Target, a DUF2147 domain-containing protein from a Bacteroidales bacterium: MKLKCISRLLSAALTLVLALPYITYGQDLPENEILGFWVDERGETRSEFYRNEDGTFCAKVLWHVDPKKQDRINLVFIKGMHYNASDNTWTTSYMYSPDHRLTARGTLWIKDGVLYVKGRKFGISATRRFFRAE

Starting nanobody, numbered sequentially along the chain: QVQLQESGGGLVQAGGSLRLSCAASGNISSIAGMGWYRQAPGKEREFVAAIFRGGTTNYADSVKGRFTISRDNAKNTVYLQMNSLKPEDTAVYYCASMGGLYWGQGTQVTVSS

This is the structural model for those sequences.
Amino acid sequence: MKLKCISRLLSAALTLVLALPYITYGQDLPENEILGFWVDERGETRSEFYRNEDGTFCAKVLWHVDPKKQDRINLVFIKGMHYNASDNTWTTSYMYSPDHRLTARGTLWIKDGVLYVKGRKFGISATRRFFRAE
Amino acid sequence: QVQLQESGGGLVQAGGSLRLSCAASGNISSIAGMGWYRQAPGKEREFVAAIFRGGTTNYADSVKGRFTISRDNAKNTVYLQMNSLKPEDTAVYYCASMGGLYWGQGTQVTVSS
């Protein structure tokens, strides 16, 4: 998001000082590394991770390989996700699996550019890998 | 835009080998992953193999140990080496970007018993 000022040379000395370009650095926050597009390791889905208006992170399906599962497009399968700076993870109590028709707790982390998505329900857990996409 | 073209399909006897090639127009090294899907008559398209940025690979259980995916960034090409072929491997094989943005036209592989 860019509002104003781009490289202006001003004649007045006072306004020159005030016209210094403003650069926003919010995109560099560690919690923002999860934002954007990801594909799962089985090549089944492409998903968007985004920040909701309430400040939490969410994820939705943009594409599914199975023509019988097109109802999954735009399904928000992660809601209310928070970044934990102490261990560089994202966690949520809402991670929905339409194949199993259940909601699980999610713990997510990025290591070497790979997003790991761990779901846990009834003491059982599974981890999947996601790879950054365009 | 990336365009993908498969080659190397054909007829082979069971137990034989084929190597599929996927030539890309445009630089595929920036794409998250490239891979192969296949579709047999009357069946749904299924994942076969993928190679992701950084060299990580993944395979469907049905082909693991028999098929090997690789990429040559200098030639802008992804390969699928298929060994120990079975009649069940008969399908149209599609090169694709993982996530469904780019697809080839497909190449037929037929494995006779």

All structures and binding effects here are computed rather than measured, and could be mistaken.

## Mutant 1: positions 32, 52 and 56

Once alanine 32 goes to valine, phenylalanine 52 to isoleucine and threonine 56 to isoleucine, the predicted interaction is strengthened. In CDR1, Ala32 only grazes the target, whereas the larger Val32 packs against target Phe131 and Ala133. In CDR2, both isoleucines keep their predecessors' contacts, including target Phe131. Better hydrophobic packing may explain the gain, though no mutation is isolated. This becomes the running best.

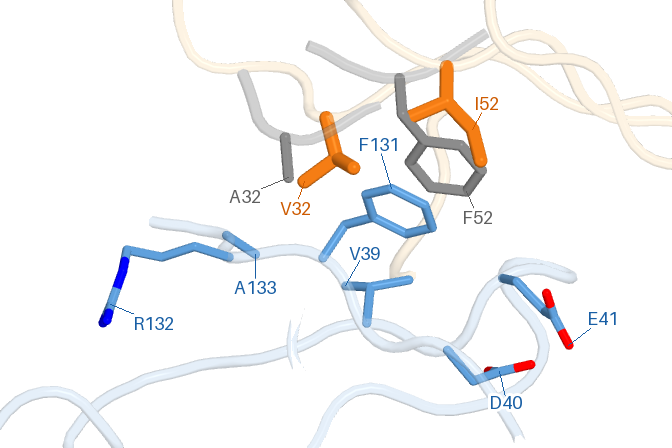
Alanine 32 to valine and phenylalanine 52 to isoleucine near target Glu41, Phe131 and Ala133, with old side chains gray, new ones orange and target residues blue. The close-ups each come from a single predicted structure, whose polar contacts are dashed; the discussion ignores those that don't recur across predictions.

## Mutant 2: positions 53 and 99

Engineered into the running best, arginine 53 to asparagine and glycine 99 to isoleucine greatly loosen predicted binding. No reliable pose emerges. Arg53 has been hydrogen-bonding to the backbone of target Arg132, while Gly99, in CDR3, lies near target Val39, Gly43, Arg46 and Trp63. A branched side chain may not fit there. Neither mutation is kept.

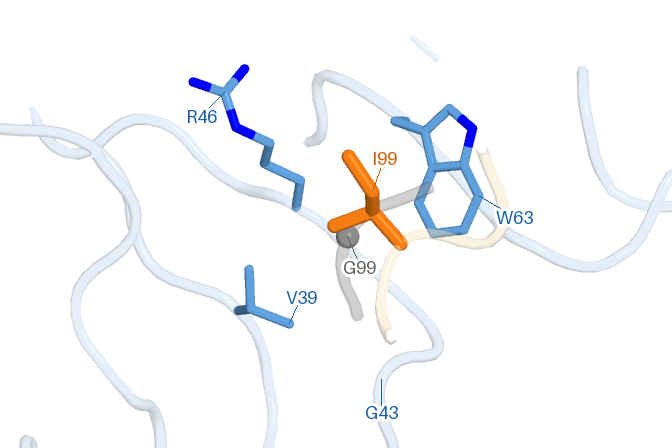
Glycine 99 to isoleucine beside target Val39, Gly43, Arg46 and Trp63.

## Mutant 3: positions 53 and 56

Relative to the running best, arginine 53 to serine and isoleucine 56 to proline make a roughly equivalent binder in the prediction. The hydrogen bond to target Arg132 and the packing on target Phe131 both disappear, so neither seems essential here. That casts suspicion on Ile99 in the previous mutant. The running best stays.

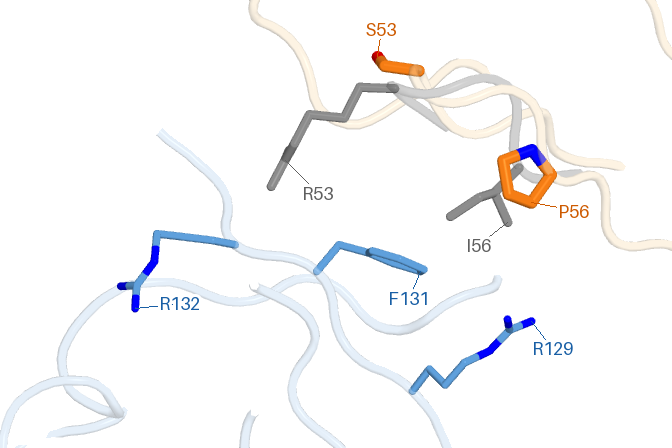
Arginine 53 to serine and isoleucine 56 to proline near target Arg129, Phe131 and Arg132.

## Mutant 4: position 30

With serine 30 to threonine, predicted binding holds steady. Ser30 has no lasting target contact, and Thr30 merely brushes target Glu134. An extra methyl group at the rim apparently adds little, and serine stays.

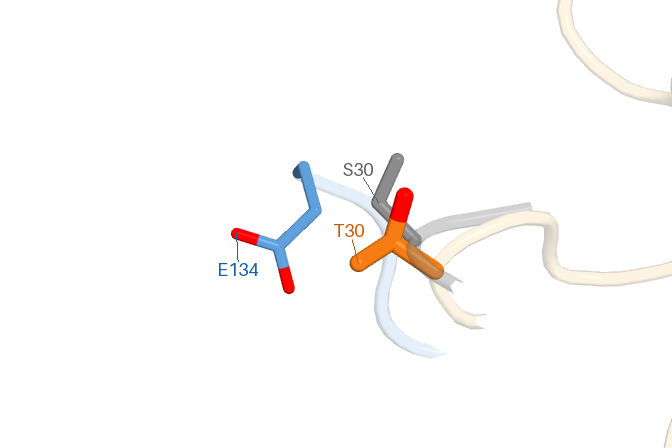
Serine 30 to threonine beside target Glu134.

## Mutant 5: positions 30, 32 and 53

All told, the variant with serine 30 to arginine, valine 32 to tyrosine and arginine 53 to tryptophan is predicted to bind much more weakly. It cannot be placed with confidence and is dropped. Val32 already rests on target Phe131 and Ala133, so a tyrosine ring may overfill that space, although the other mutations could contribute.

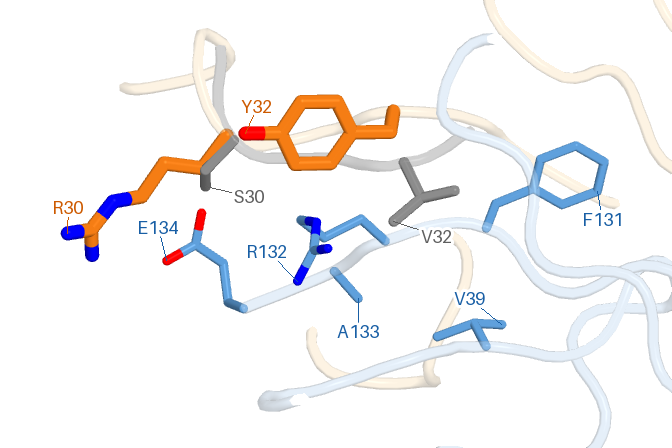
Valine 32 to tyrosine and serine 30 to arginine near target Phe131, Ala133 and Glu134.

## Mutant 6: positions 30, 53 and 99

For serine 30 to arginine, arginine 53 to tryptophan and glycine 99 to glutamate, the modelled interface is far worse than that of the running best. This mutant also lacks a dependable pose and is discarded. Glu99 could in principle pair with target Arg46, but it may instead force bulk and charge into a tight spot. Arg30 and Trp53, shared with mutant 5, are also suspects.

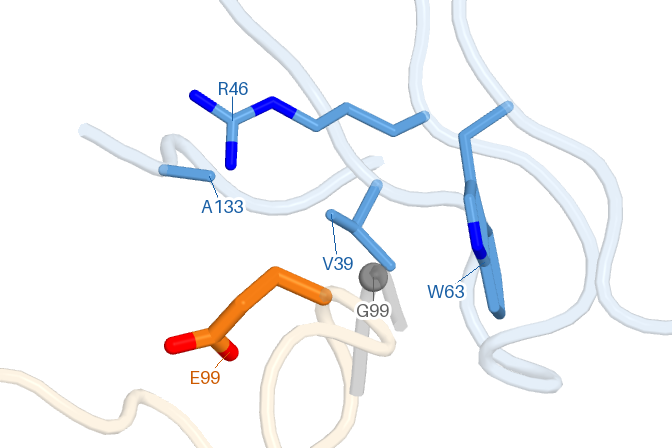
Glycine 99 to glutamate near target Val39, Arg46 and Trp63.

## Mutant 7: position 31

Once isoleucine 31 becomes leucine, the predicted interaction is strengthened. Neither residue touches the target consistently, so contacts do not explain the gain. Leucine, which branches farther from the backbone, may let CDR1 settle differently. Leu31 joins the running best.

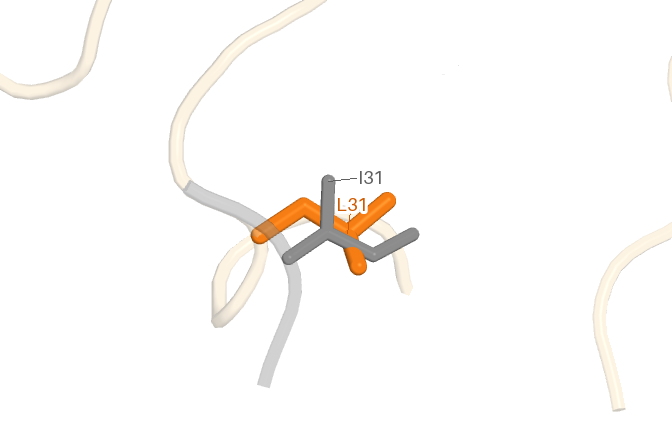
Isoleucine 31 to leucine, with no target residue close enough to draw.

## Mutant 8: positions 52 and 56

Engineered into the running best, isoleucine 52 to phenylalanine and isoleucine 56 to asparagine tighten predicted binding. The restored Phe52 packs on target Glu41 and Phe131, as isoleucine does. Asn56 keeps the Phe131 contact and adds a hydrogen bond to target Arg129, which a hydrocarbon side chain cannot offer.

The backbone of binder Thr57 also bonds to Arg129, and binder Glu44 gains a salt bridge with target Lys68, while a few other contacts lapse. The new polar links plausibly help, but the two mutations share the credit. Both are carried forward.

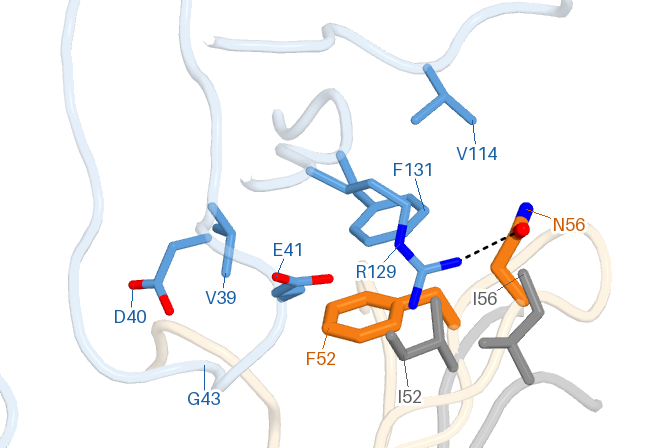
Isoleucine 52 to phenylalanine and isoleucine 56 to asparagine near target Glu41, Arg129 and Phe131.

## Mutant 9: positions 32, 52 and 53

Relative to the running best, valine 32 to alanine, phenylalanine 52 to leucine and arginine 53 to lysine make a much poorer predicted binder. Val32 by now packs on target Val39, Phe131, Arg132 and Ala133, a patch that alanine hardly reaches. Leu52 loses target Glu41, and binder Asn56 loses Arg129 and Phe131. Neither residue at 53 makes a steady contact, so thinner packing at 32 and 52 is the likelier cause. Nothing is kept.

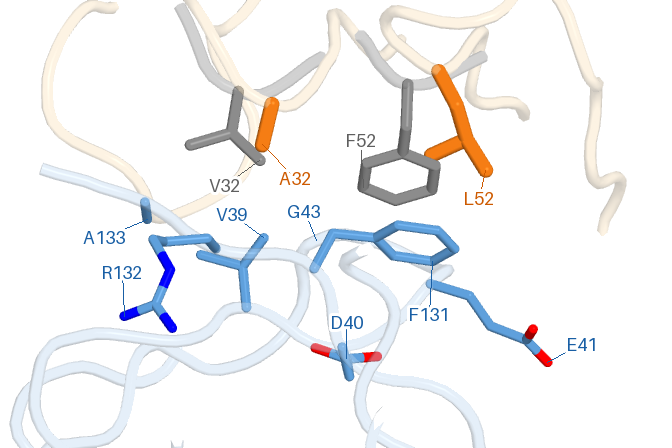
Valine 32 to alanine and phenylalanine 52 to leucine near target Val39, Glu41 and Phe131.

## Mutant 10: positions 58 and 99

With asparagine 58 to arginine and glycine 99 to tyrosine, predicted binding weakens sharply. No credible pose remains, and the pair is dropped. In the running best, Asn58 hydrogen-bonds to the backbone of target Glu41, and the Gly99 backbone bonds to target Gly43 and Arg46. Such bonds need a close approach, which either large replacement could prevent.

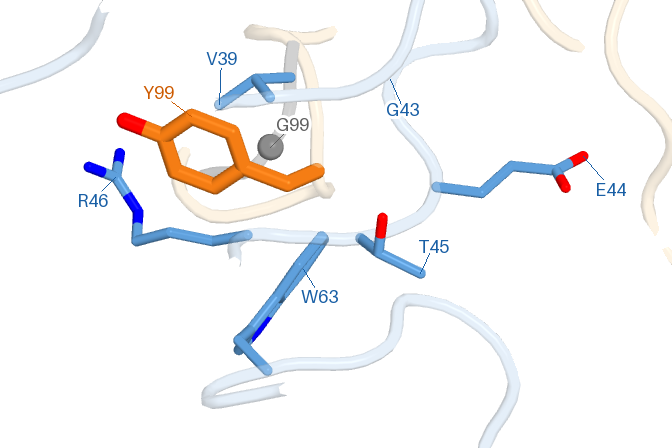
Glycine 99 to tyrosine, laid onto the earlier pose, near target Gly43, Arg46 and Trp63.

## Mutant 11: position 50

All told, the alanine 50 to tyrosine variant is expected to bind far more weakly. Ala50 just touches target Glu41, and with tyrosine the model finds no convincing pose. Here one mutation is responsible, probably because the ring has no room against the target's Glu41–Gly43 loop. A light contact need not mean spare space. Alanine stays.

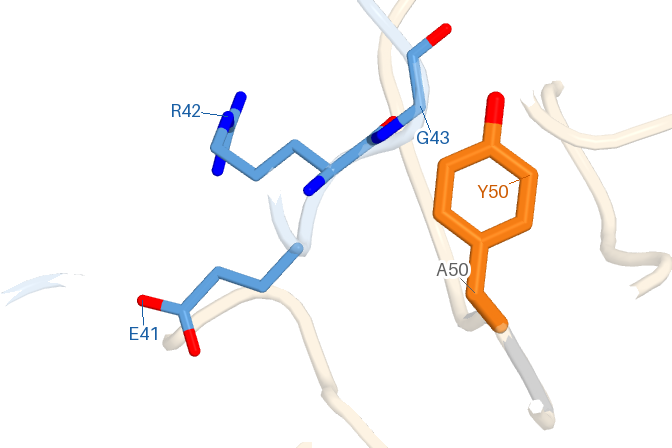
Alanine 50 to tyrosine, laid onto the earlier pose, beside target Glu41, Arg42 and Gly43.

## Mutant 12: positions 58, 99 and 100

For asparagine 58 to arginine, glycine 99 to tyrosine and glycine 100 to leucine, the computed interface is much worse than that of the running best. Gly100 lightly touches target Trp63, but a leucine there does not restore the pose lost in mutant 10. Its own effect cannot be judged, and the mutant is set aside.

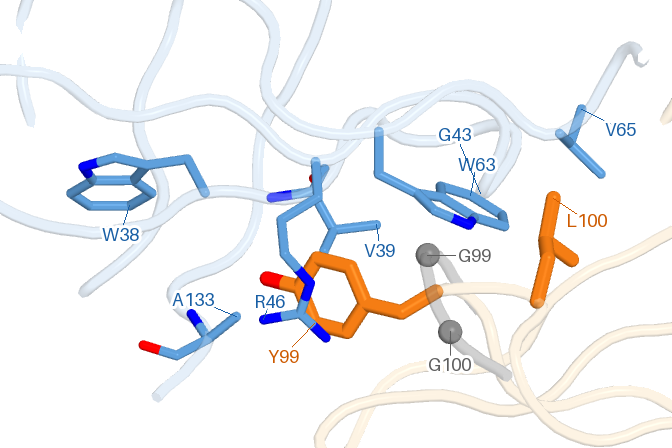
Glycine 99 to tyrosine and glycine 100 to leucine, laid onto the earlier pose, near target Arg46 and Trp63.

## Mutant 13: positions 56 and 98

Once asparagine 56 goes to valine and methionine 98 to aspartate, the predicted interaction is badly undermined. With no trustworthy pose, both are dropped. Valine cannot supply the side-chain hydrogen bond to target Arg129, though Ile56 does without it in earlier designs. Aspartate may be costlier, since it puts a negative charge where Met98 packs on target Gly43, within an acidic stretch.

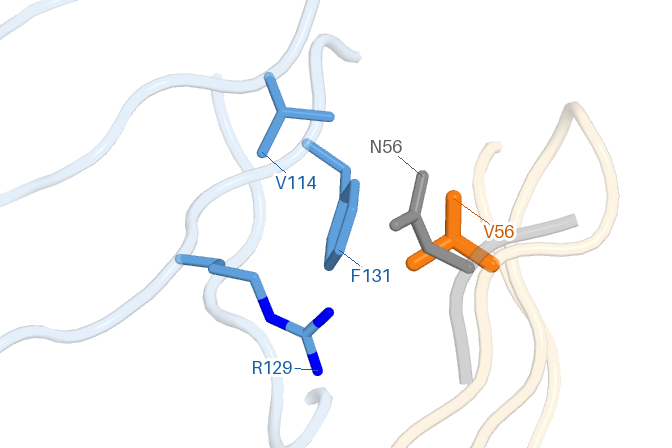
Asparagine 56 to valine near target Val114, Arg129 and Phe131.

## Mutant 14: positions 32, 52 and 99

Engineered into the running best, valine 32 to tryptophan, phenylalanine 52 to arginine and glycine 99 to valine severely loosen predicted binding. The pose becomes uncertain, and none is kept. Trp32 may crowd target Phe131, Arg52 brings charge to that same ring, and Val99 may obstruct the backbone bond to target Gly43. Any of these could suffice.

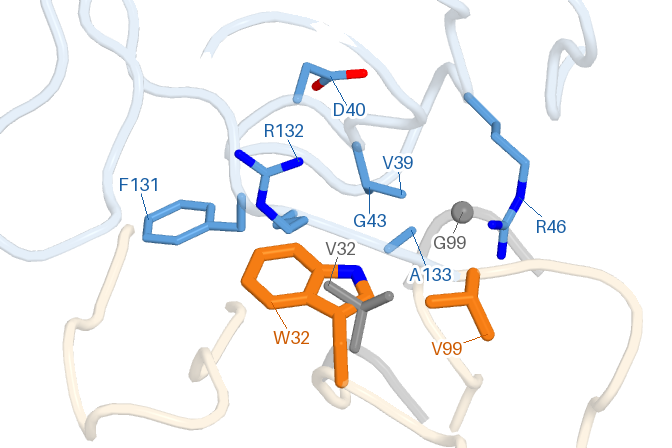
Valine 32 to tryptophan and glycine 99 to valine, laid onto the earlier pose, near target Val39, Gly43 and Phe131.

## Mutant 15: positions 52, 58 and 101

Relative to the running best, phenylalanine 52 to tyrosine, asparagine 58 to histidine and leucine 101 to proline give an about equal predicted binder. Tyr52 keeps the ring's packing and adds hydrogen bonds to the backbone of target Asp40, Glu41 and Gly43. His58 packs on target Glu41 and Arg42 but loses asparagine's hydrogen bond. Pro101, like leucine, only skims target Trp63. Gains and losses may cancel, and the running best is unchanged.

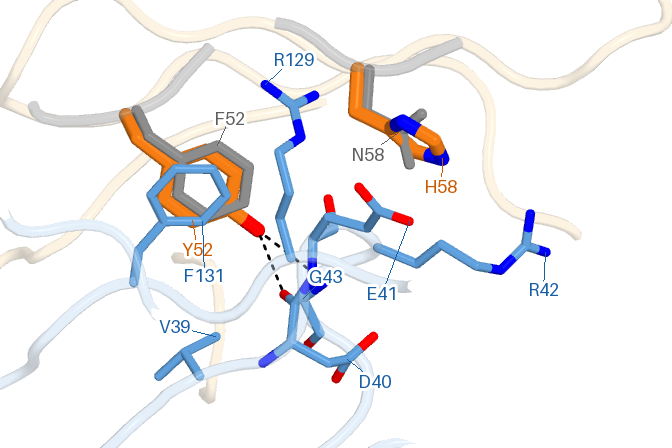
Phenylalanine 52 to tyrosine and asparagine 58 to histidine near target Asp40, Glu41, Arg42 and Gly43.

## Mutant 16: positions 52 and 57

With phenylalanine 52 to valine and threonine 57 to tyrosine, predicted binding weakens greatly. Val52 reaches target Phe131 but not Glu41, and Tyr57 loses the backbone bond to target Arg129. The binder shifts, and its Tyr37 trades hydrogen bonds with target Arg42 and Gly43 for one with Val65. The CDR2 contacts thus seem to help hold the whole pose. Neither mutation is kept.

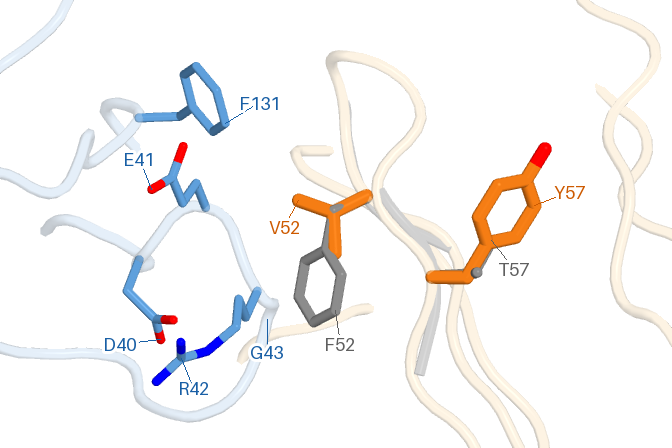
Phenylalanine 52 to valine and threonine 57 to tyrosine, with the old binder laid onto the new pose, near target Glu41 and Phe131.

## Mutant 17: position 50

All told, the alanine 50 to proline variant binds much more weakly in the prediction. Pro50 packs on target Arg42, but binder Tyr37 and Asn58 lose their hydrogen bonds to the backbone of target Arg42 and Glu41, respectively. Binder Val32 also leaves target Val39. Proline may distort its strand or nudge the target loop away. Alanine remains.

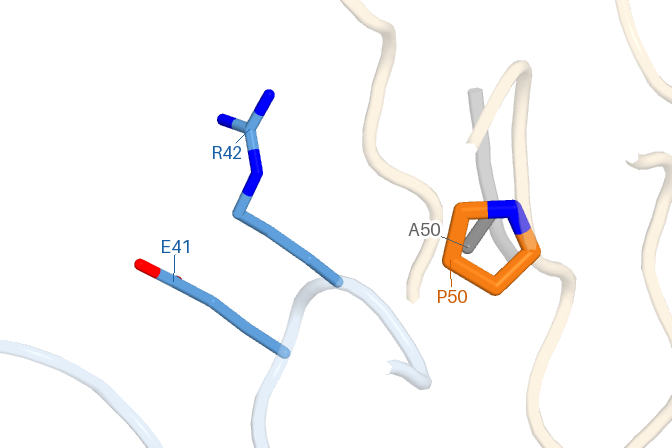
Alanine 50 to proline beside target Glu41 and Arg42.

## Mutant 18: positions 52, 56 and 58

For phenylalanine 52 to tryptophan, asparagine 56 to glycine and asparagine 58 to glycine, the modelled interface is far worse than that of the running best. No clear pose is found, and the mutant is dropped. The glycines remove the side chains that hydrogen-bond to target Arg129 and Glu41, while tryptophan may be too large between target Glu41 and Phe131.

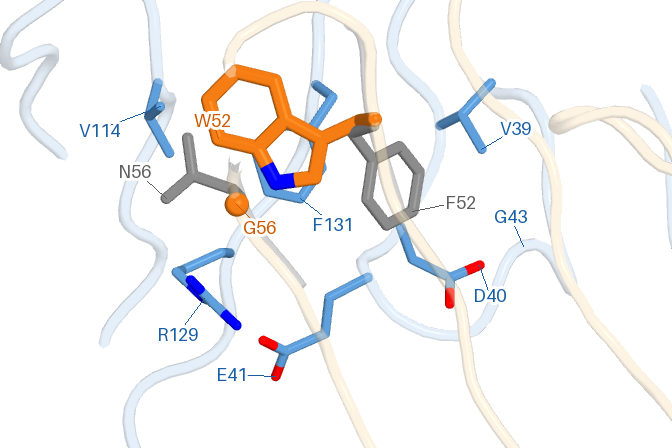
Phenylalanine 52 to tryptophan and asparagine 56 to glycine, laid onto the earlier pose, near target Glu41, Arg129 and Phe131.

## What this target wants

The overall best is mutant 8: QVQLQESGGGLVQAGGSLRLSCAASGNISSLVGMGWYRQAPGKEREFVAAIFRGGNTNYADSVKGRFTISRDNAKNTVYLQMNSLKPEDTAVYYCASMGGLYWGQGTQVTVSS

It differs from the start at Leu31, Val32 and Asn56, has a confidently modelled interface, and is predicted to bind far better.

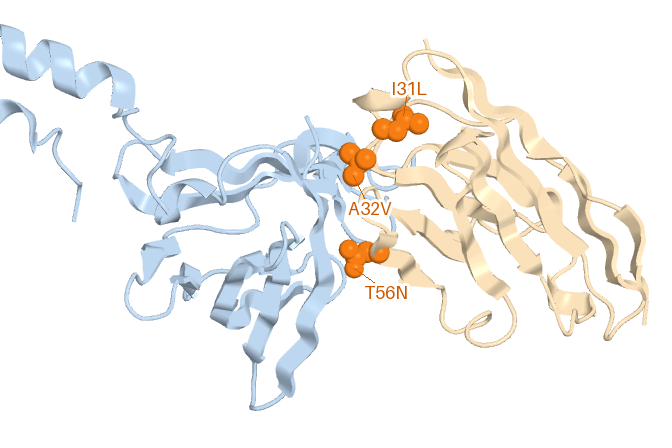
The final complex, with the target pale blue, the binder pale orange and side chains that differ from the start as orange spheres.

Around target Phe131, the predictions favor a medium hydrophobic side chain at binder position 32 and phenylalanine, or possibly tyrosine, at 52, where the ring also reaches Glu41. Asparagine at 56 and the Thr57 backbone engage target Arg129. Leucine is favored at 31 for reasons the contacts leave open.

The target's Glu41–Gly43 loop appears to want backbone hydrogen bonds, supplied by binder Tyr37, Asn58 and Gly99, with packing from Phe47 and Met98. Binder Glu44 and Trp103 extend the interface to target Lys68 and Val65, though no mutant tests them. Positions 30, 53 and 101 tolerate at least some change.

The predictions most clearly disfavor tyrosine or proline in place of Ala50. Every mutant that replaces Gly99, puts an aromatic ring at 32 or introduces a charge at 52, 58 or 98 also fares much worse, though always alongside other mutations. Overall, they favor filling the space by Phe131 modestly and leaving room for the target loop to approach closely.